Student: The target is a bacterial DUF2383 domain-containing protein: MNAEAEMLNFIYQNSQMGVSTLERLMEITDDEEFKKHLKSQYDEYQAIHNEAARLLNRHGYDEKGINAFEKLRTYLMINMQTLTDKSSSHIAEMLIIGSNMGIIDAIKNLKRYQGVEKEIRDLMERLLKFEENNVQQLKKFL

The starting design is a 63-residue minibinder: LEEFLKAVIRAARNNAGNRRAREILELLEEVYDEYFDDDDDDDDDDDDELWVLLIMAYILIVQ

A model of the two together, with the target as the first chain:
């Protein structure tokens, strides 16, 4: 798998995780103002995910989504963490941790794959800036 | 590990009136297909984490 396919599939998987996580958390939270912010994040993850899929297809690369183990882990962790504490503060804490991990991984990818086509690098930078903004917005709900 | 996964799948099926149990069942069946139908042995890299996940799944199923 070449550098472009690896970067695009990272974006594809990271945004897939974001979509899945936020979809579930929007069903769990009782805070309508917070849900509005989660919806905004969901929409941008979905947009980035769709663009990664388009670029993968344009370049003839296979889409490699998150595996069943990762899907199960995400579902169970969200449900266990929110079993006794569905507060916006707790959910924001969970999401900040996840977004910071995504930020770290995006930066590592940008440094590792320097010769990648501009359109693909731009999408990774879009994801990175989006995750940085997520952290700032989520701080408001702690 | 495979036997515990099968046991948790059975627990989810026995609680299929519960939406959470049905959703967990679907995910557990995908894990089974990816980890055990193609390879009869446990995946050493994931053994400890899968054990913990299966305990979590059981707790959520019986809630």
């Amino acid at each position: 798998m070449n550098a472009e396919a690896e970067m695009l599939n990272f974006i594809y998987q990271n945004s897939q995780m974001g979509v899945s996580t936020l979809e579930r958390l929007m069903e769990i939270t009782d805070d309508e103002e917070f849900k509005k912010h989660l919806k905004s994040q969901y929409d941008e993850y979905q947009a980035i995910h769709n663009e990664a899929a388009r670029l993968l297809n344009r370049h003839g690369y296979d889409e490699k989504g998150i595996n069943a183990f990762e899907k199960l882990r995400t579902y169970l962790m969200i449900n266990m963490q929110t079993l006794t504490d569905k507060s916006s503060s707790h959910i924001a804490e969970m999401l900040i941790i996840g977004s910071n991990m995504g930020i770290i991984d995006a930066i590592k990818n940008l440094k590792r794959y320097q010769g990648v086509e501009k359109e693909i690098r731009d999408l990774m930078e879009r994801l990175l800036k989006f995750e940085e903004n997520n952290v700032q917005q989520l701080k408001k709900f702690l | 590990l495979e036997e515990f996964l099968k046991a948790v799948i059975r627990a989810a099926r026995n609680n299929a009136g519960n939406r959470r149990a049905r959703e967990i069942l679907e995910l557990l069946e995908e894990v089974y297909d990816e980890y055990f139908d193609d390879d009869d042995d446990d995946d050493d890299d994931d053994d400890d984490e899968l054990w913990v996940l299966l305990i979590m799944a059981y707790i959520l199923i019986v809630q």

Where do they meet?

Tutor: The binder's second and third helices cover a largely hydrophobic, helical patch of the target: F69, L72, Y75, L76 and M80, bordered by K71 and R73. All structures and binding effects here are computed predictions, not laboratory measurements.

Student: The first mutant changes the binder's R to E at position 20, I to R at 24 and E to R at 49. R20 grazes target Y75, N79 and L83, I24 rests on target Y75 and L76, and E49 touches target F69 and pairs with R73. Is this expected to enhance or reduce affinity?

Tutor: To reduce it greatly, with no reliable pose. Burying a charge at 24 may contribute, but the mutations cannot be separated.

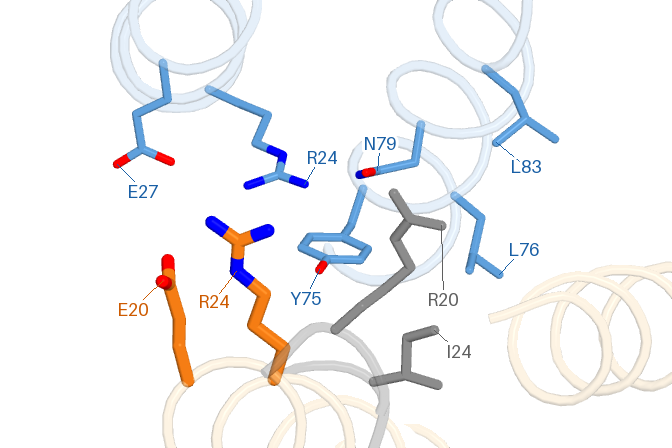
R to E at position 20 and I to R at 24, overlaid on the earlier pose near target Y75 and L76, with old side chains gray, new ones orange and target residues blue. These views use one predicted model apiece and draw its polar contacts as dashes; the description keeps to bonds found in a majority of the models.

Student: Binder Y35, in helix 2, contacts target F69. Does Y to V at position 35 enhance binding?

Tutor: No, predicted binding is about the same. Valine loses the contact, which suggests it is dispensable.

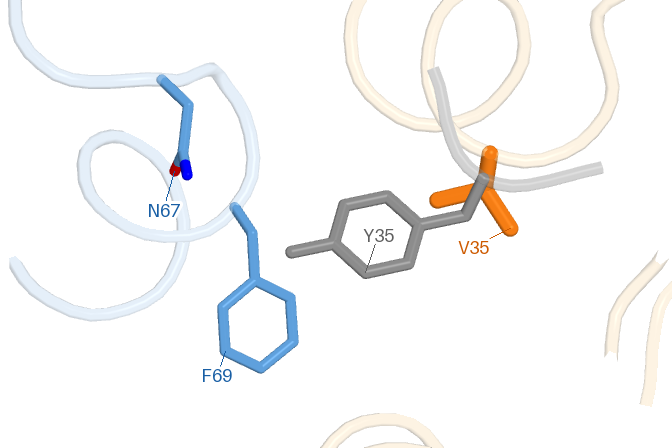
Y to V at position 35, with target N67 and F69.

Student: In helix 3, D46, E49 and L53 all meet target F69, and L53 also meets target R73 and L76. Do D to G at position 46, E to A at 49 and L to F at 53 improve recognition?

Tutor: No, predicted recognition worsens. G46 loses contact, A49 loses the salt bridge, and F53 adds target M77. Any of them could be responsible.

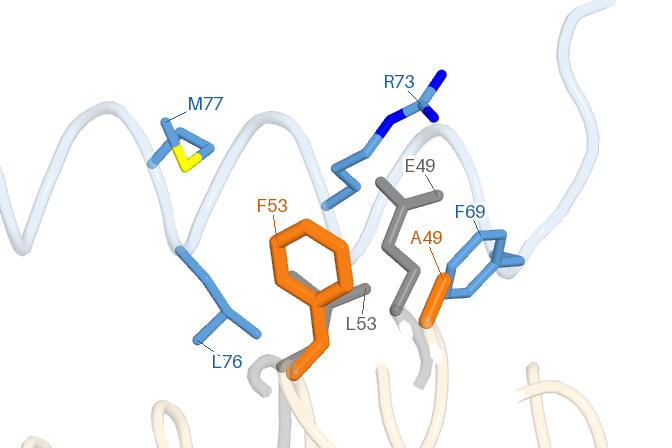
L to F at position 53 and E to A at 49, with target F69, R73, L76 and M77.

Student: Next come L to Y at position 28, L to V at 50 and M to V at 56. On the target, the old residues touch L72, F69 and the L76, M77 and M80 cluster, respectively. A stronger binder or a weaker one?

Tutor: A far weaker one in the prediction, with no dependable placement. Tyrosine may crowd the interface while the valines leave gaps.

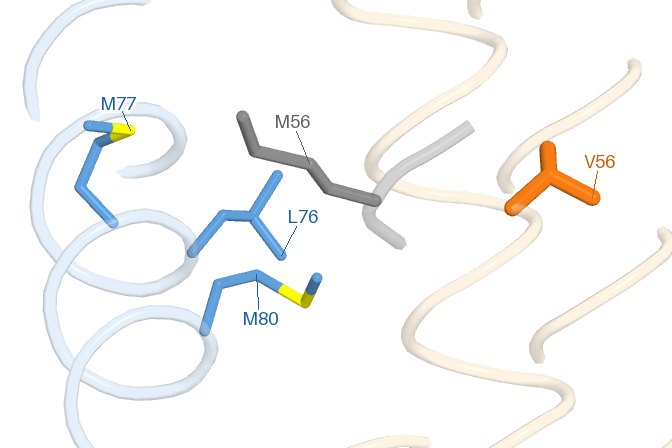
M to V at position 56, overlaid on the earlier pose near target L76, M77 and M80.

Student: Binder R20, in helix 2, only skims the target. Is R to V at position 20 expected to enhance or reduce affinity?

Tutor: To enhance it greatly, and this mutant becomes the current lead. V20 lightly touches target R24, Y75 and N79, while binder E23 loses its hydrogen bond to target Y75. Those contacts don't explain the gain. Perhaps a compact, neutral residue fits better beside the target's positive R24.

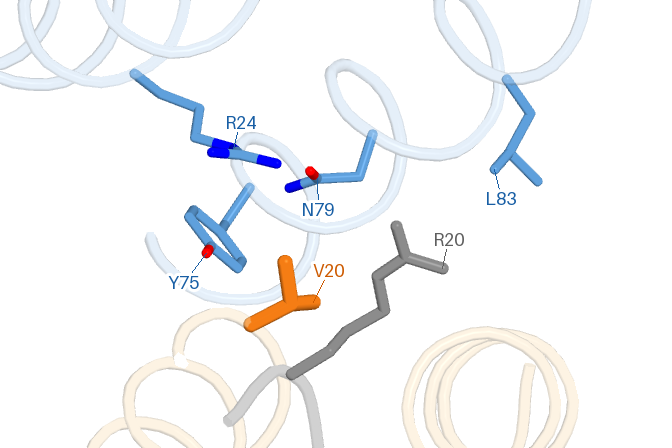
R to V at position 20, with target R24, Y75, N79 and L83.

Student: Binder L53 lies against target F69, R73 and L76. Does L to F at position 53 alone enhance binding?

Tutor: No, it reduces predicted binding. The ring keeps those neighbors and adds target M77, but is probably too bulky to sit comfortably.

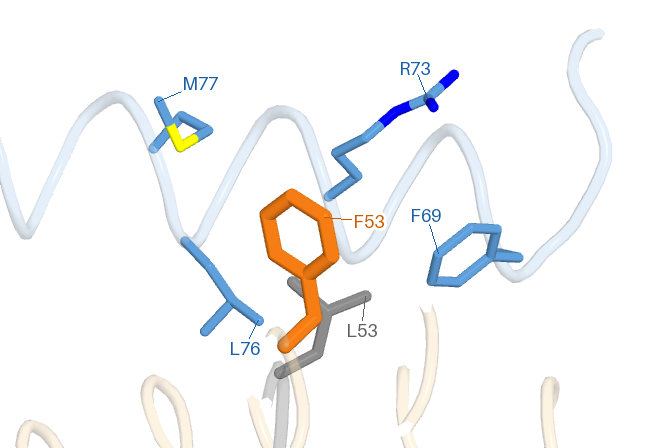
L to F at position 53, with target F69, R73, L76 and M77.

Student: Binder E49 forms a salt bridge with target R73. Does E to Y at position 49 improve recognition?

Tutor: No, modelled recognition worsens. Tyrosine merely brushes target F69, and the lost charge pair is the likely cost.

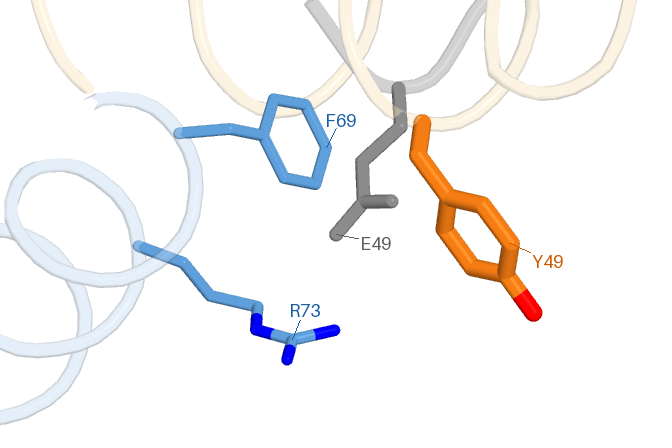
E to Y at position 49, with target F69 and R73.

Student: Take I to A at position 24, L to F at 28 and L to F at 60. I24 covers target Y75 and L76, L28 covers target L72, and L60 covers target L76, N79, M80 and L83. Stronger or weaker than the current lead?

Tutor: Far weaker, as computed, and no convincing complex forms. A cavity combined with two larger rings plausibly spoils the fit.

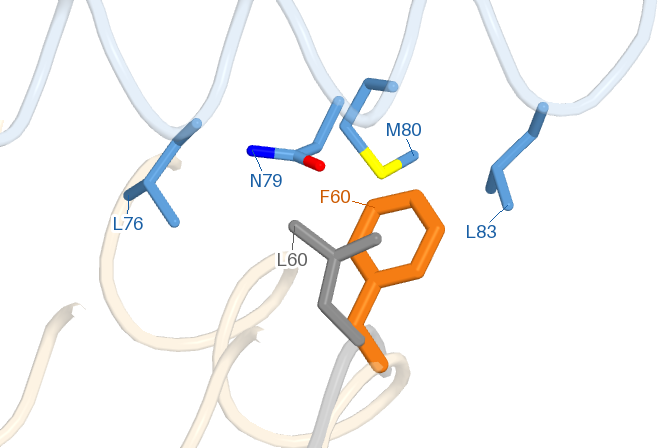
L to F at position 60, overlaid on the earlier pose near target L76, N79, M80 and L83.

Student: Binder V8, in helix 1, has no lasting target contact. Is V to I at position 8 expected to enhance or reduce affinity?

Tutor: Neither. Isoleucine also stays out of the interface.

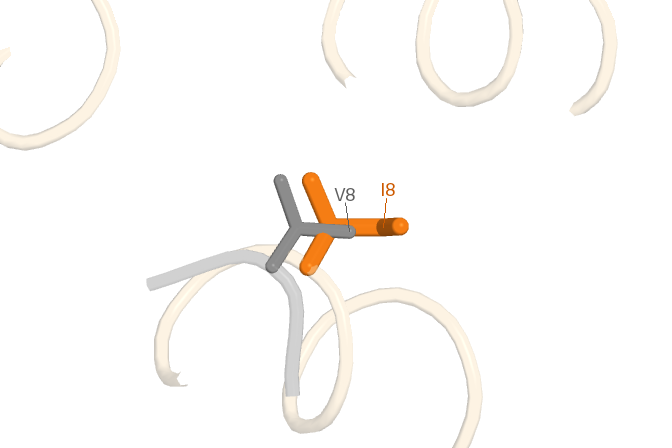
V to I at position 8, with no target residue close enough to draw.

Student: Binder E30 touches target A68 and pairs with target K71. Does E to D at position 30 enhance binding?

Tutor: No, predicted binding is essentially unaltered. The shorter aspartate only grazes A68 and loses the salt bridge, so that pair seems to matter little.

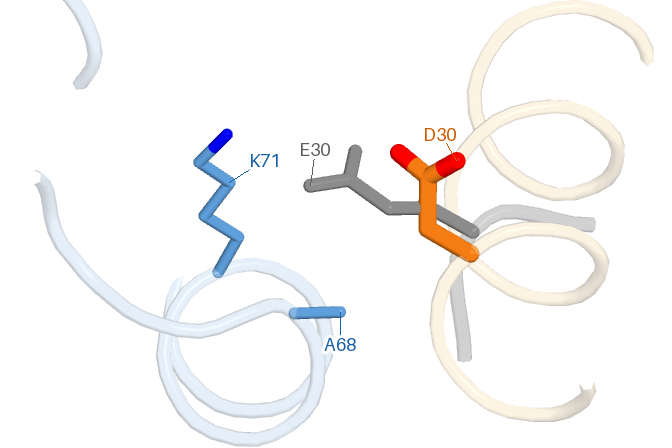
E to D at position 30, with target A68 and K71.

Student: Binder E30 and E49 hold their salt bridges, and the terminal Q63 brushes target L83. Do E to H at position 30, E to R at 49 and Q to F at 63 improve recognition?

Tutor: No, predicted recognition worsens. Both bridges disappear, F63 makes no stable contact, and binder Y35 leaves target F69. Arginine facing target R73 may be repelled, though that effect isn't isolated.

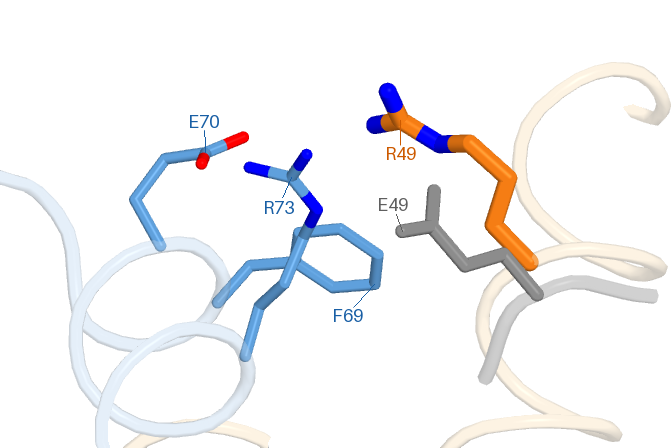
E to R at position 49, with target F69, E70 and R73.

Student: Binder L28 sits against target L72. Does L to M at position 28 make a stronger binder or a weaker one?

Tutor: A weaker one, by prediction. Methionine still touches L72, so the contacts offer no explanation. Branched, less flexible leucine may fit more snugly.

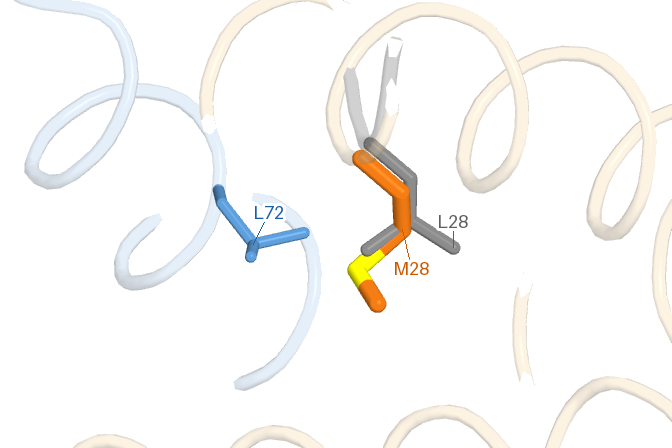
L to M at position 28, with target L72.

Student: Consider R to K at position 19, E to Q at 23 and L to I at 60. R19 pairs with target E27, E23 leans on target Y75, and L60 spans target L76 to L83. Is the expected effect enhancing or reducing?

Tutor: Neither, so the current lead stays. K19 and Q23 keep those contacts, I60 loses target L83, and binder E34 loses its hydrogen bond to the target's A68 backbone. These conservative mutations appear tolerable together.

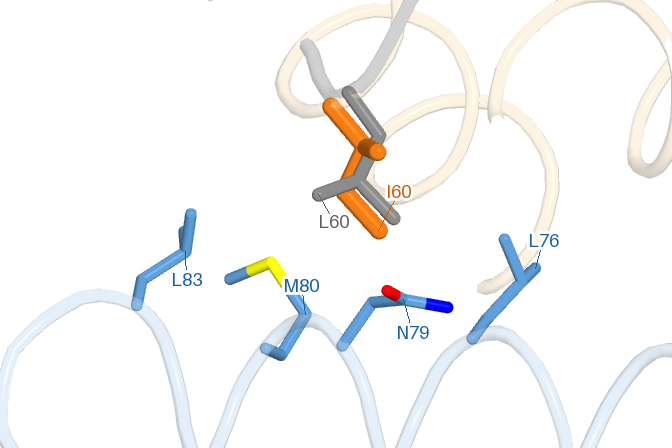
L to I at position 60, with target L76, N79, M80 and L83.

Student: Binder V20 skims target R24, Y75 and N79. Does V to F at position 20 enhance binding?

Tutor: No, it reduces predicted binding. The ring settles against Y75 and N79, and binder L53 gains target L72, but binder R19 loses its bridge to target E27. The bulk may shift the helix.

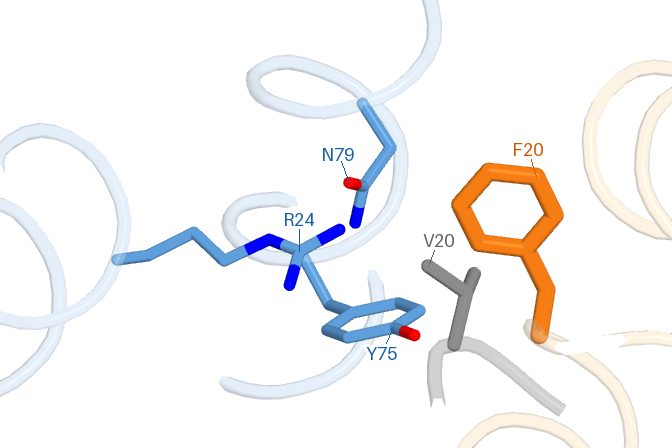
V to F at position 20, with target R24, Y75 and N79.

Student: Binder L60 contacts target L76, N79, M80 and L83. Does L to Y at position 60 improve recognition?

Tutor: No, computed recognition worsens sharply. Tyrosine keeps only N79. Binder L28 and M56 lose target L72 and M77, respectively, and binder R19 nears the target's like-charged R24, although binder L53 gains target L72. The large, polar-tipped ring probably cannot occupy leucine's space.

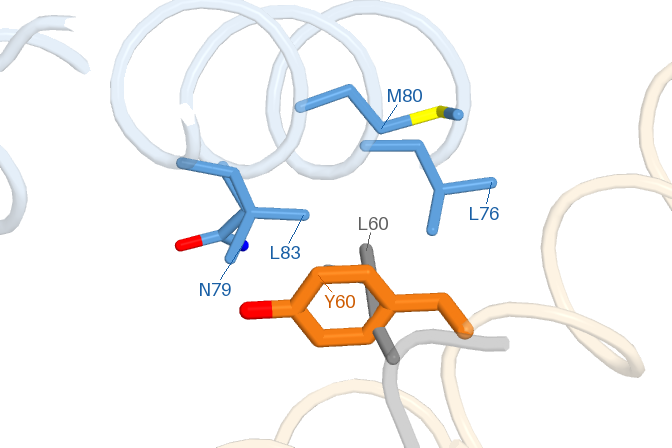
L to Y at position 60, with target L76, N79, M80 and L83.

Student: What about R to K at position 19, E to Q at 23 and D to I at 46? In the current lead, R19 pairs with target E27, E23 touches target Y75, and D46 has no consistent contact. Stronger or weaker?

Tutor: Predicted to be stronger, so it becomes the current lead. K19 and Q23 preserve their contacts, and I46 rests on target F69. Since the first two mutations appeared in a neutral mutant, added hydrophobic packing at 46 is a plausible reason, but no mutant isolates it.

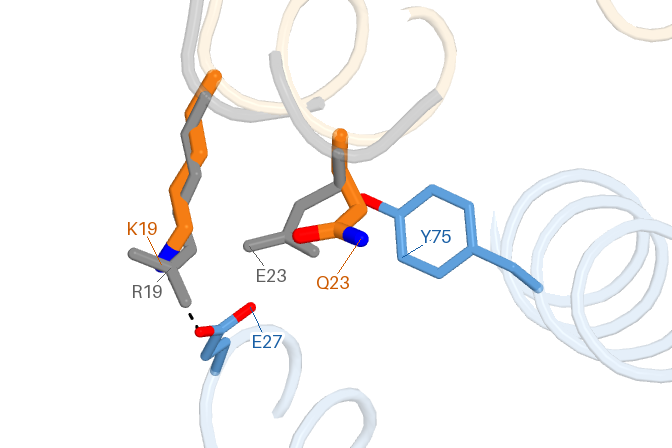
R to K at position 19 and E to Q at 23, with target E27 and Y75.

Student: Which design is best overall?

Tutor: That one, which carries K19, V20, Q23 and I46 and is predicted to bind far better than the start: LEEFLKAVIRAARNNAGNKVARQILELLEEVYDEYFDDDDDDDDDIDDELWVLLIMAYILIVQ

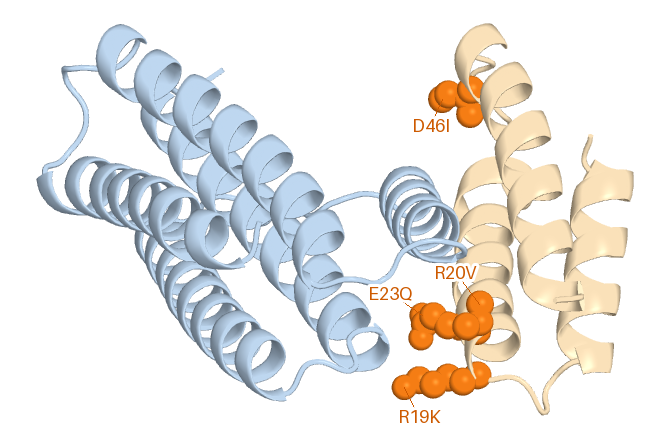
The final complex, with the target pale blue, the binder pale orange and side chains that differ from the start as orange spheres.

Student: What does this target want from a binder?

Tutor: The predictions favor a nonaromatic, hydrophobic center. Binder I24, L27, L28 and V31 cover the target around L72 and Y75, while binder I46, L50, L53, M56, A57 and L60 run from target F69 to L83. They also favor compact valine at position 20 and glutamate at 49, opposite target R73. Positions 30 and 35 are more forgiving.

Avoid aromatic rings at 20, 49, 53 and 60, and methionine at 28. Changing several central residues at once is risky, and an extra contact need not mean a better fit.